# Substitutions in a minibinder for a Pseudomonas serine protease

The target is a serine protease from Pseudomonas, possibly a single domain of it.

Target sequence: MDHSESIISGIVNAVVTALRSTGFFESAENAIVSAPYRKHIIWLKKRSDEASLEVLIKAEITRSVDCNVTTTLPGRLHKESLGYFRLDLPITLSTRKGCPVTHEETVSLVLTDNTFDYSSRQPIVIHAHEHIDISYAIEKKRAAISG

Starting binder: GLREILKILKESIEEILKRLSPKYKIVYKLAEKFIKEIMKAKSPEEAMKIIEKYYKKFAKEGMDEVEDDDEAHELLREIMNAMLEAYFELEQ

Co-folded model of the target and the binder:
Amino acid sequence: MDHSESIISGIVNAVVTALRSTGFFESAENAIVSAPYRKHIIWLKKRSDEASLEVLIKAEITRSVDCNVTTTLPGRLHKESLGYFRLDLPITLSTRKGCPVTHEETVSLVLTDNTFDYSSRQPIVIHAHEHIDISYAIEKKRAAISG
Amino acid sequence: GLREILKILKESIEEILKRLSPKYKIVYKLAEKFIKEIMKAKSPEEAMKIIEKYYKKFAKEGMDEVEDDDEAHELLREIMNAMLEAYFELEQ
């Protein structure tokens, strides 16, 4: 968690500052229509053992919950041009009781196709809905079943 | 517009290159070629294709050259980030 925020924060600040000086945000029409997305740019540290590693993208959502029973369908990372990904809010199904009390709850999203080879040569870029928090874990690749 | 996005991208890359050791001839050559091509782009779609072409070259040829130099590696990341942000702006 800490390293993803640190890496993204440093890179985003440098790029956002450059883009704001151009008047880049004058295209607010598209931003308003698609406004609820944030960019997560994940650069991984250079390592000698990168070929043995993989990155597992994780997502959480914080939402208001009540006495209704809910089920959230899996989310999908939609691949875009240049190899970046978009993650929309997944569909949530709920009962329809009249509930007078709500509270906030953080839930893990089940994601499909969320495993990436570890590479320090190019970032993993995810445009996620603003209510989704992105994190990642670095794990060793499973040994291939070999003869 | 297009011209303004490309001018900022060019200037960003040139500023980053001032901090890169001149011994990294492959990165300098890729950047010089990229800037020459991108400033001639006549549409966002053309500019995006040029960015994709050189982004892949930086990720492979550029990163191979700076593999053993952490500081140069970070500078190349800055170049690639500037290219990504320009790409995102042109995509809209």

All structures and outcomes here are computed, not measured in experiments.

## Tyrosine in place of Ala59

Should I expect this substitution in the binder's third helix to boost binding? No, expect no change. Alanine only grazes the target's Arg121 and Gln122, while tyrosine rests against both and makes a backbone hydrogen bond to Arg121. The binder's Met63 loses the target's Trp43, which may offset the gain. Alanine stays.

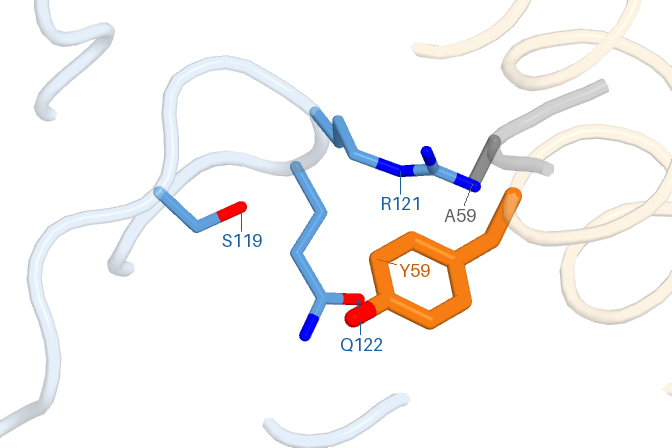
Tyrosine in place of Ala59 near the target's Arg121 and Gln122, with the old side chain gray, the new one orange and target residues blue. Here and below, any dashes link polar atoms that lie close in one sampled model; the text follows the consensus of the predictions, so the two can differ.

## Alanine in place of Phe88

Would this mutant of the binder's fourth helix be a stronger or a weaker candidate? Weaker, it seems. Phenylalanine lies against the target's Lys39, Tyr84, Val125 and His127, whereas alanine just brushes His127. Removing the ring probably leaves this patch of strands uncovered, and phenylalanine is kept.

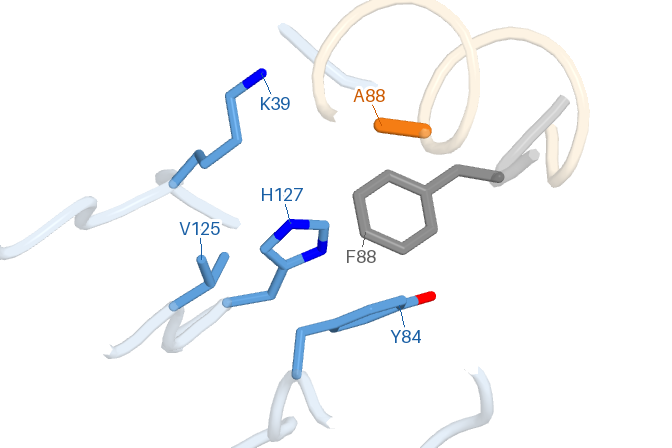
Alanine in place of Phe88, with the target's Lys39, Tyr84, Val125 and His127.

## Isoleucine in place of Ala59, tryptophan in place of Met63

How does this third-helix pair look for binding? Unremarkable, with predicted binding unchanged. Isoleucine settles against the target's Gln122. Tryptophan keeps methionine's contact with the target's Arg121 and hydrogen-bonds to its backbone, but gives up Trp43. Gains and losses may cancel, and neither substitution is kept.

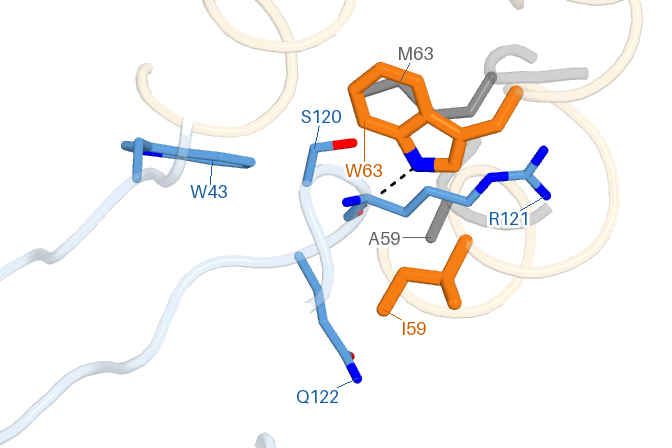
Isoleucine in place of Ala59 and tryptophan in place of Met63, near the target's Trp43, Arg121 and Gln122.

## Isoleucine in place of Ala59, threonine in place of Asn81

Can you tell me whether binding gets worse or better with this pair? Better, the prediction says. Isoleucine again meets the target's Gln122, now with a backbone hydrogen bond to Arg121. In the fourth helix, threonine keeps asparagine's hydrogen bond to the target's Trp43 with less packing, and its compact shape may suit the spot. Neither substitution is tested alone, so the credit is shared. This becomes the best design so far.

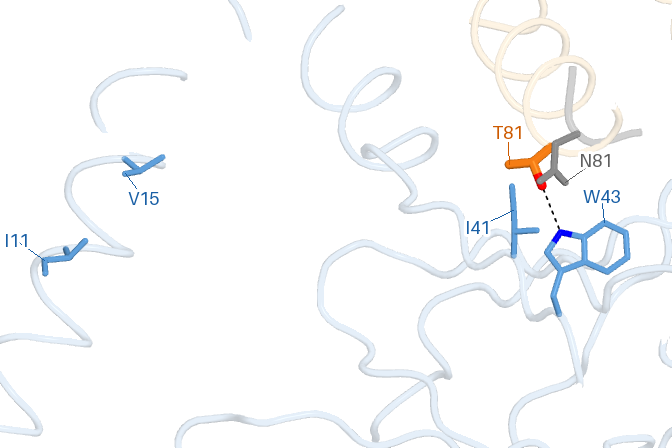
Threonine in place of Asn81, near the target's Ile41 and Trp43.

## Aspartate in place of Ile59, arginine in place of Tyr87

Should I expect these substitutions to boost binding? No, expect a steep decline. The mutant has no reliable pose, so its contacts cannot be read. Isoleucine had touched the target's Gln122, and tyrosine its Leu82 and Tyr84. Charges may be unwelcome at these packing positions, but either could be responsible. Both are dropped.

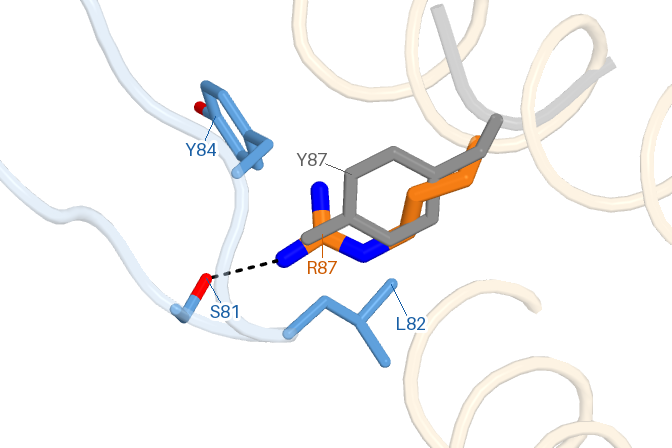
Arginine in place of Tyr87, near the target's Leu82 and Tyr84.

## Asparagine in place of Glu85

Would this fourth-helix mutant be a stronger or a weaker candidate? Stronger, it seems. Glutamate forms a salt bridge with the target's Lys39, while the shorter, neutral asparagine only skims Ile41, and the binder shifts position. The local contacts do not explain the gain, though the new pose may fit better overall. This is now the best design so far.

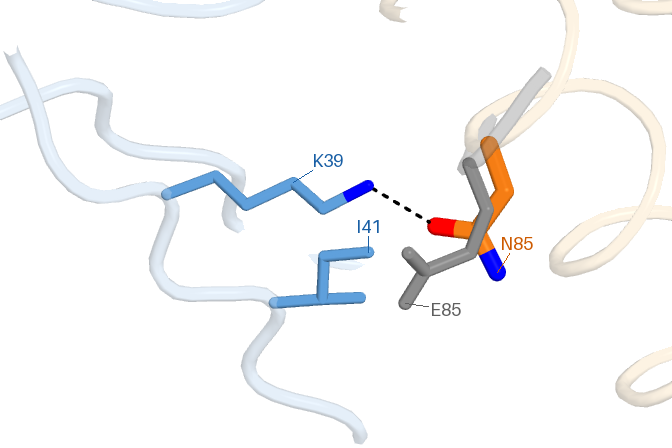
Asparagine in place of Glu85, with the target's Lys39 and Ile41.

## Asparagine in place of Asp64, tyrosine in place of Phe88

How does this pair look for binding? Poor; predicted binding deteriorates. Aspartate's salt bridge to the target's Arg121 becomes a neutral hydrogen bond, and the binder's Asp70 loses its salt bridge to the target's Lys46. Tyrosine touches the same residues as phenylalanine. The lost charge pairing may matter, as may the added hydroxyl. Neither substitution is kept.

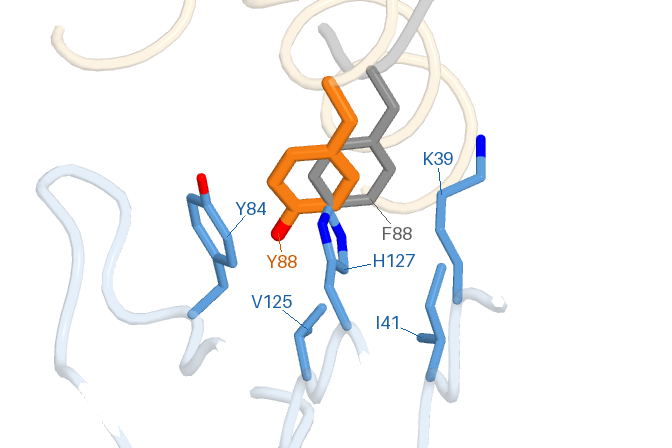
Tyrosine in place of Phe88, with the target's Lys39, Tyr84, Val125 and His127.

## Glutamine in place of Arg77, methionine in place of Glu91

Does binding get worse or better with this fourth-helix pair? Better, most likely. Glutamine stays against the target's Trp43 but loses arginine's hydrogen bond to the Leu44 backbone. Methionine replaces glutamate's hydrogen bond to the target's Tyr84 with nonpolar packing, which plausibly suits an aromatic ring. The binder's Tyr55, Leu84 and Asn85 also pick up the target's Pro123, Val125 and Lys39, respectively. Both substitutions enter the best design so far.

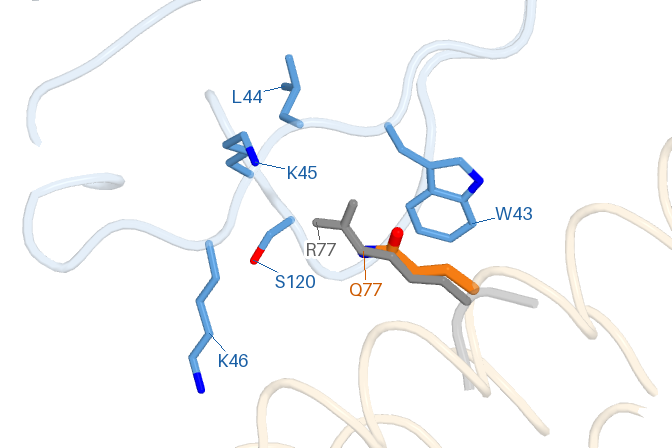
Glutamine in place of Arg77, near the target's Trp43 and Leu44.

## Phenylalanine in place of Tyr55, lysine in place of Met63

Should I expect this third-helix pair to boost binding? No, expect a large decline. Phenylalanine still touches the target's Leu82 and Pro123, and lysine its Trp43 and Arg121, but the binder's His73 loses the target's Ser120. A positive charge beside Arg121 could be costly, although the missing tyrosine hydroxyl cannot be ruled out. Both are discarded.

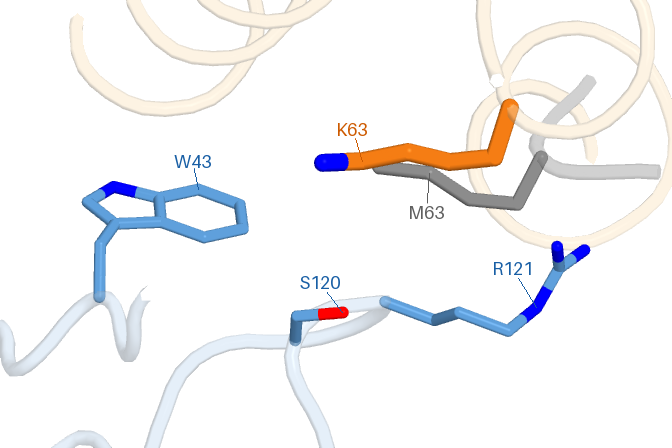
Lysine in place of Met63, near the target's Trp43 and Arg121.

## Glutamine in place of Asp64, tryptophan in place of Leu84

Would this double mutant be a stronger or a weaker candidate? Weaker, it seems. Glutamine hardly reaches the target's Arg121, whose salt bridge passes from the binder's Asp64 to its Glu67. Tryptophan adds the target's Leu82 and Tyr84 to leucine's contacts with Ile41 and Val125, but the binder's Tyr55 loses the target's Pro123. Crowding or the missing aspartate could be the cause, and neither substitution stays.

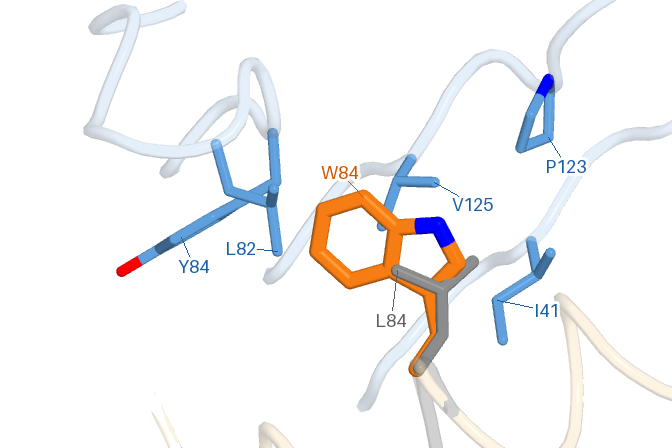
Tryptophan in place of Leu84, with the target's Ile41, Leu82, Tyr84 and Val125.

## Tryptophan in place of Tyr87

How does a larger ring on the fourth helix look for binding? Much the same, by prediction. Tryptophan keeps tyrosine's contacts with the target's Leu82 and Tyr84 and also reaches Ser81. There appears to be room for the extra bulk but no reward, so tyrosine stays.

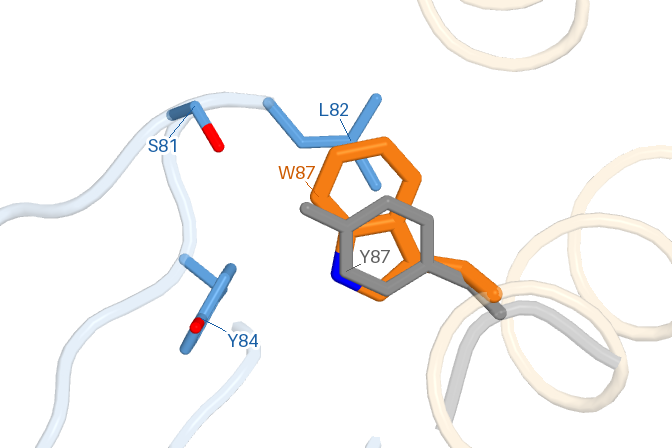
Tryptophan in place of Tyr87, with the target's Ser81, Leu82 and Tyr84.

## Leucine in place of Asn85

Can you tell me whether binding gets worse or better here? Far worse, most likely. Asparagine rests on the target's Lys39, whereas leucine only grazes Val12, Val15 and Ile41. The binder moves, bringing its Glu4, Ile8 and Ile16 onto the target's N-terminal region while its Leu84 leaves the target's Ile41 and Val125. A nonpolar side chain here may encourage a poorer pose. Asparagine is retained.

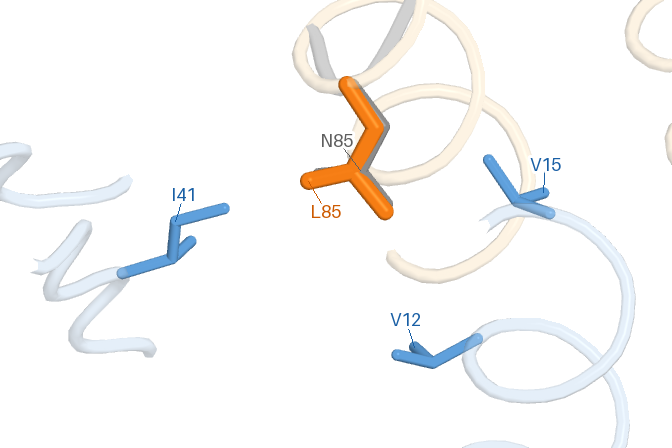
Leucine in place of Asn85 near the target's Val12, Val15 and Ile41, with the old binder overlaid on the new pose.

## Methionine in place of Lys56, tryptophan in place of Met91

Should I expect this pair to boost binding? No, expect a decline. Lysine hydrogen-bonds to the backbone of the target's Ser81, which methionine's side chain cannot do, and the new residue finds no lasting contact. At binder position 91, tryptophan leaves the target's Tyr84 for His127. Either loss could explain the result, and both substitutions are dropped.

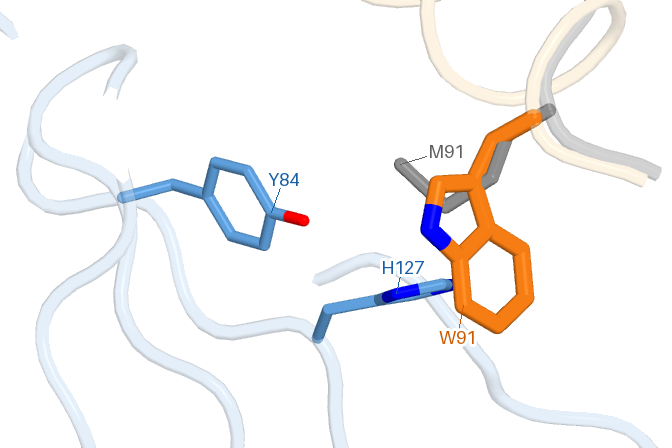
Tryptophan in place of Met91, with the target's Tyr84 and His127.

## Tryptophan in place of Phe88

Would this mutant be a stronger or a weaker candidate? Much weaker, it seems. Tryptophan keeps the target's Lys39 and His127 and gains Tyr37, but abandons Tyr84 and Val125. The binder's Asn85 and Tyr87 lose contacts too. The double ring is probably too large to sit where phenylalanine does, so phenylalanine remains.

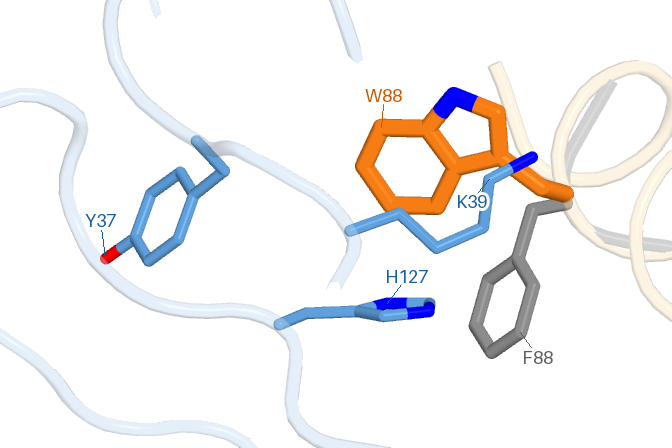
Tryptophan in place of Phe88 near the target's Tyr37, Lys39 and His127, with the old binder overlaid on the new pose.

## Histidine in place of Asp70, phenylalanine in place of Tyr87

How does this fourth-helix pair look for binding? Unremarkable, with no change expected. Aspartate by now only brushes the target's Lys46, so little appears lost when histidine makes no stable contact. Phenylalanine covers the target's Leu82 and Tyr84 as tyrosine does, suggesting the hydroxyl is dispensable. The best design so far stands.

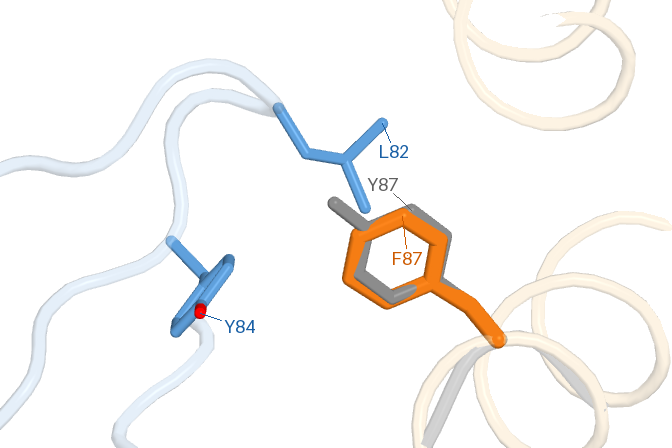
Phenylalanine in place of Tyr87 near the target's Leu82 and Tyr84, with the old binder overlaid on the new pose.

## Leucine in place of Gln77, glutamine in place of Asn85

Does binding get worse or better with these substitutions? Far worse, most likely. The original residues rest on the target's Trp43 and Lys39, respectively, but the mutant yields no trustworthy pose to compare. Binder position 85 has already looked sensitive, though leucine at 77 could equally be at fault. Neither is carried forward.

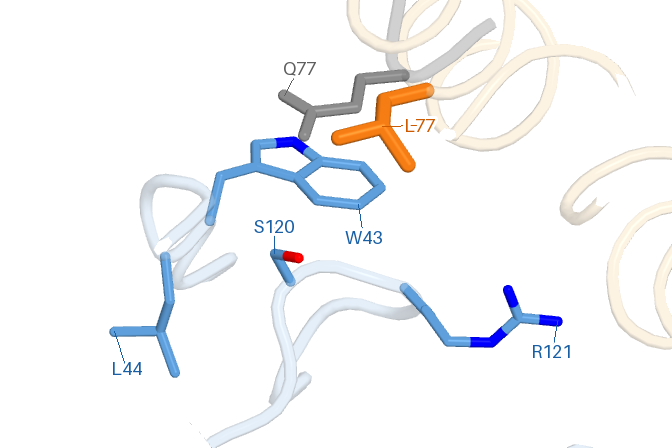
Leucine in place of Gln77, near the target's Trp43 and Leu44.

## Threonine in place of Glu52

Should I expect this third-helix substitution to boost binding? No, expect no change. Glutamate touches the target's Ser81 and Leu82, and the shorter threonine keeps only Leu82. Neither the charge nor the extra reach seems important. Glutamate stays.

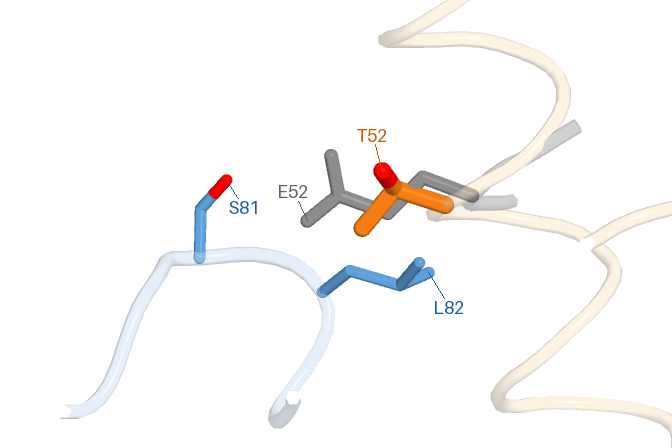
Threonine in place of Glu52, with the target's Ser81 and Leu82.

## Histidine in place of Tyr55, leucine in place of Phe88

Would this double mutant be a stronger or a weaker candidate? Far weaker, it seems. Histidine keeps the target's Pro123 but loses Leu82, and leucine keeps the target's Lys39 and Tyr84 but loses Val125 and His127. Both smaller side chains cover less surface, which probably accounts for the drop. Neither is kept.

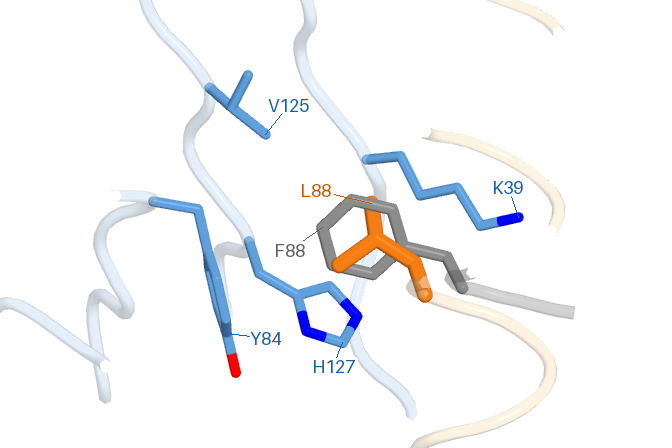
Leucine in place of Phe88, with the target's Lys39, Tyr84, Val125 and His127.

## What this target wants from a binder

The best design overall carries isoleucine in place of Ala59, glutamine in place of Arg77, threonine in place of Asn81, asparagine in place of Glu85 and methionine in place of Glu91. It is predicted to bind far better than the starting design, with a confidently modelled interface.

Final binder: GLREILKILKESIEEILKRLSPKYKIVYKLAEKFIKEIMKAKSPEEAMKIIEKYYKKFIKEGMDEVEDDDEAHELLQEIMTAMLNAYFELMQ

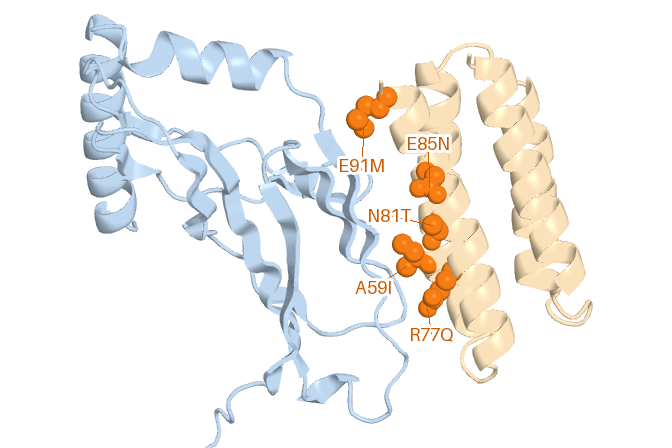
The final complex, with the target pale blue, the binder pale orange and the side chains that differ from the start as orange spheres.

On the binder's fourth helix, the predictions favor phenylalanine at 88, spanning the target's Lys39, Tyr84, Val125 and His127; both alanine and tryptophan fare worse. They also favor asparagine at 85 beside the target's Lys39, and an aromatic ring at 87 over its Leu82 and Tyr84, where tyrosine, phenylalanine and tryptophan all seem to serve.

Other preferences rest on paired substitutions and are less certain. The binder's Leu84 and Met91 supply nonpolar packing on the target's strands, while its Gln77 and Thr81 offer neutral, polar side chains to the target's Trp43. On the third helix, the predictions favor Tyr55, Ile59 and Met63 against the target's loops, Lys56 for a hydrogen bond to the target's Ser81, and Asp64 for a salt bridge to its Arg121. Binder positions 52 and 70 look tolerant.

The predictions argue against resizing the binder's Phe88 or putting leucine at 85 and, more tentatively, against neutralizing Asp64, enlarging Leu84 or Met91, or placing charges at 59, 63 or 87. Extra contacts from a bulkier side chain do not by themselves improve predicted binding.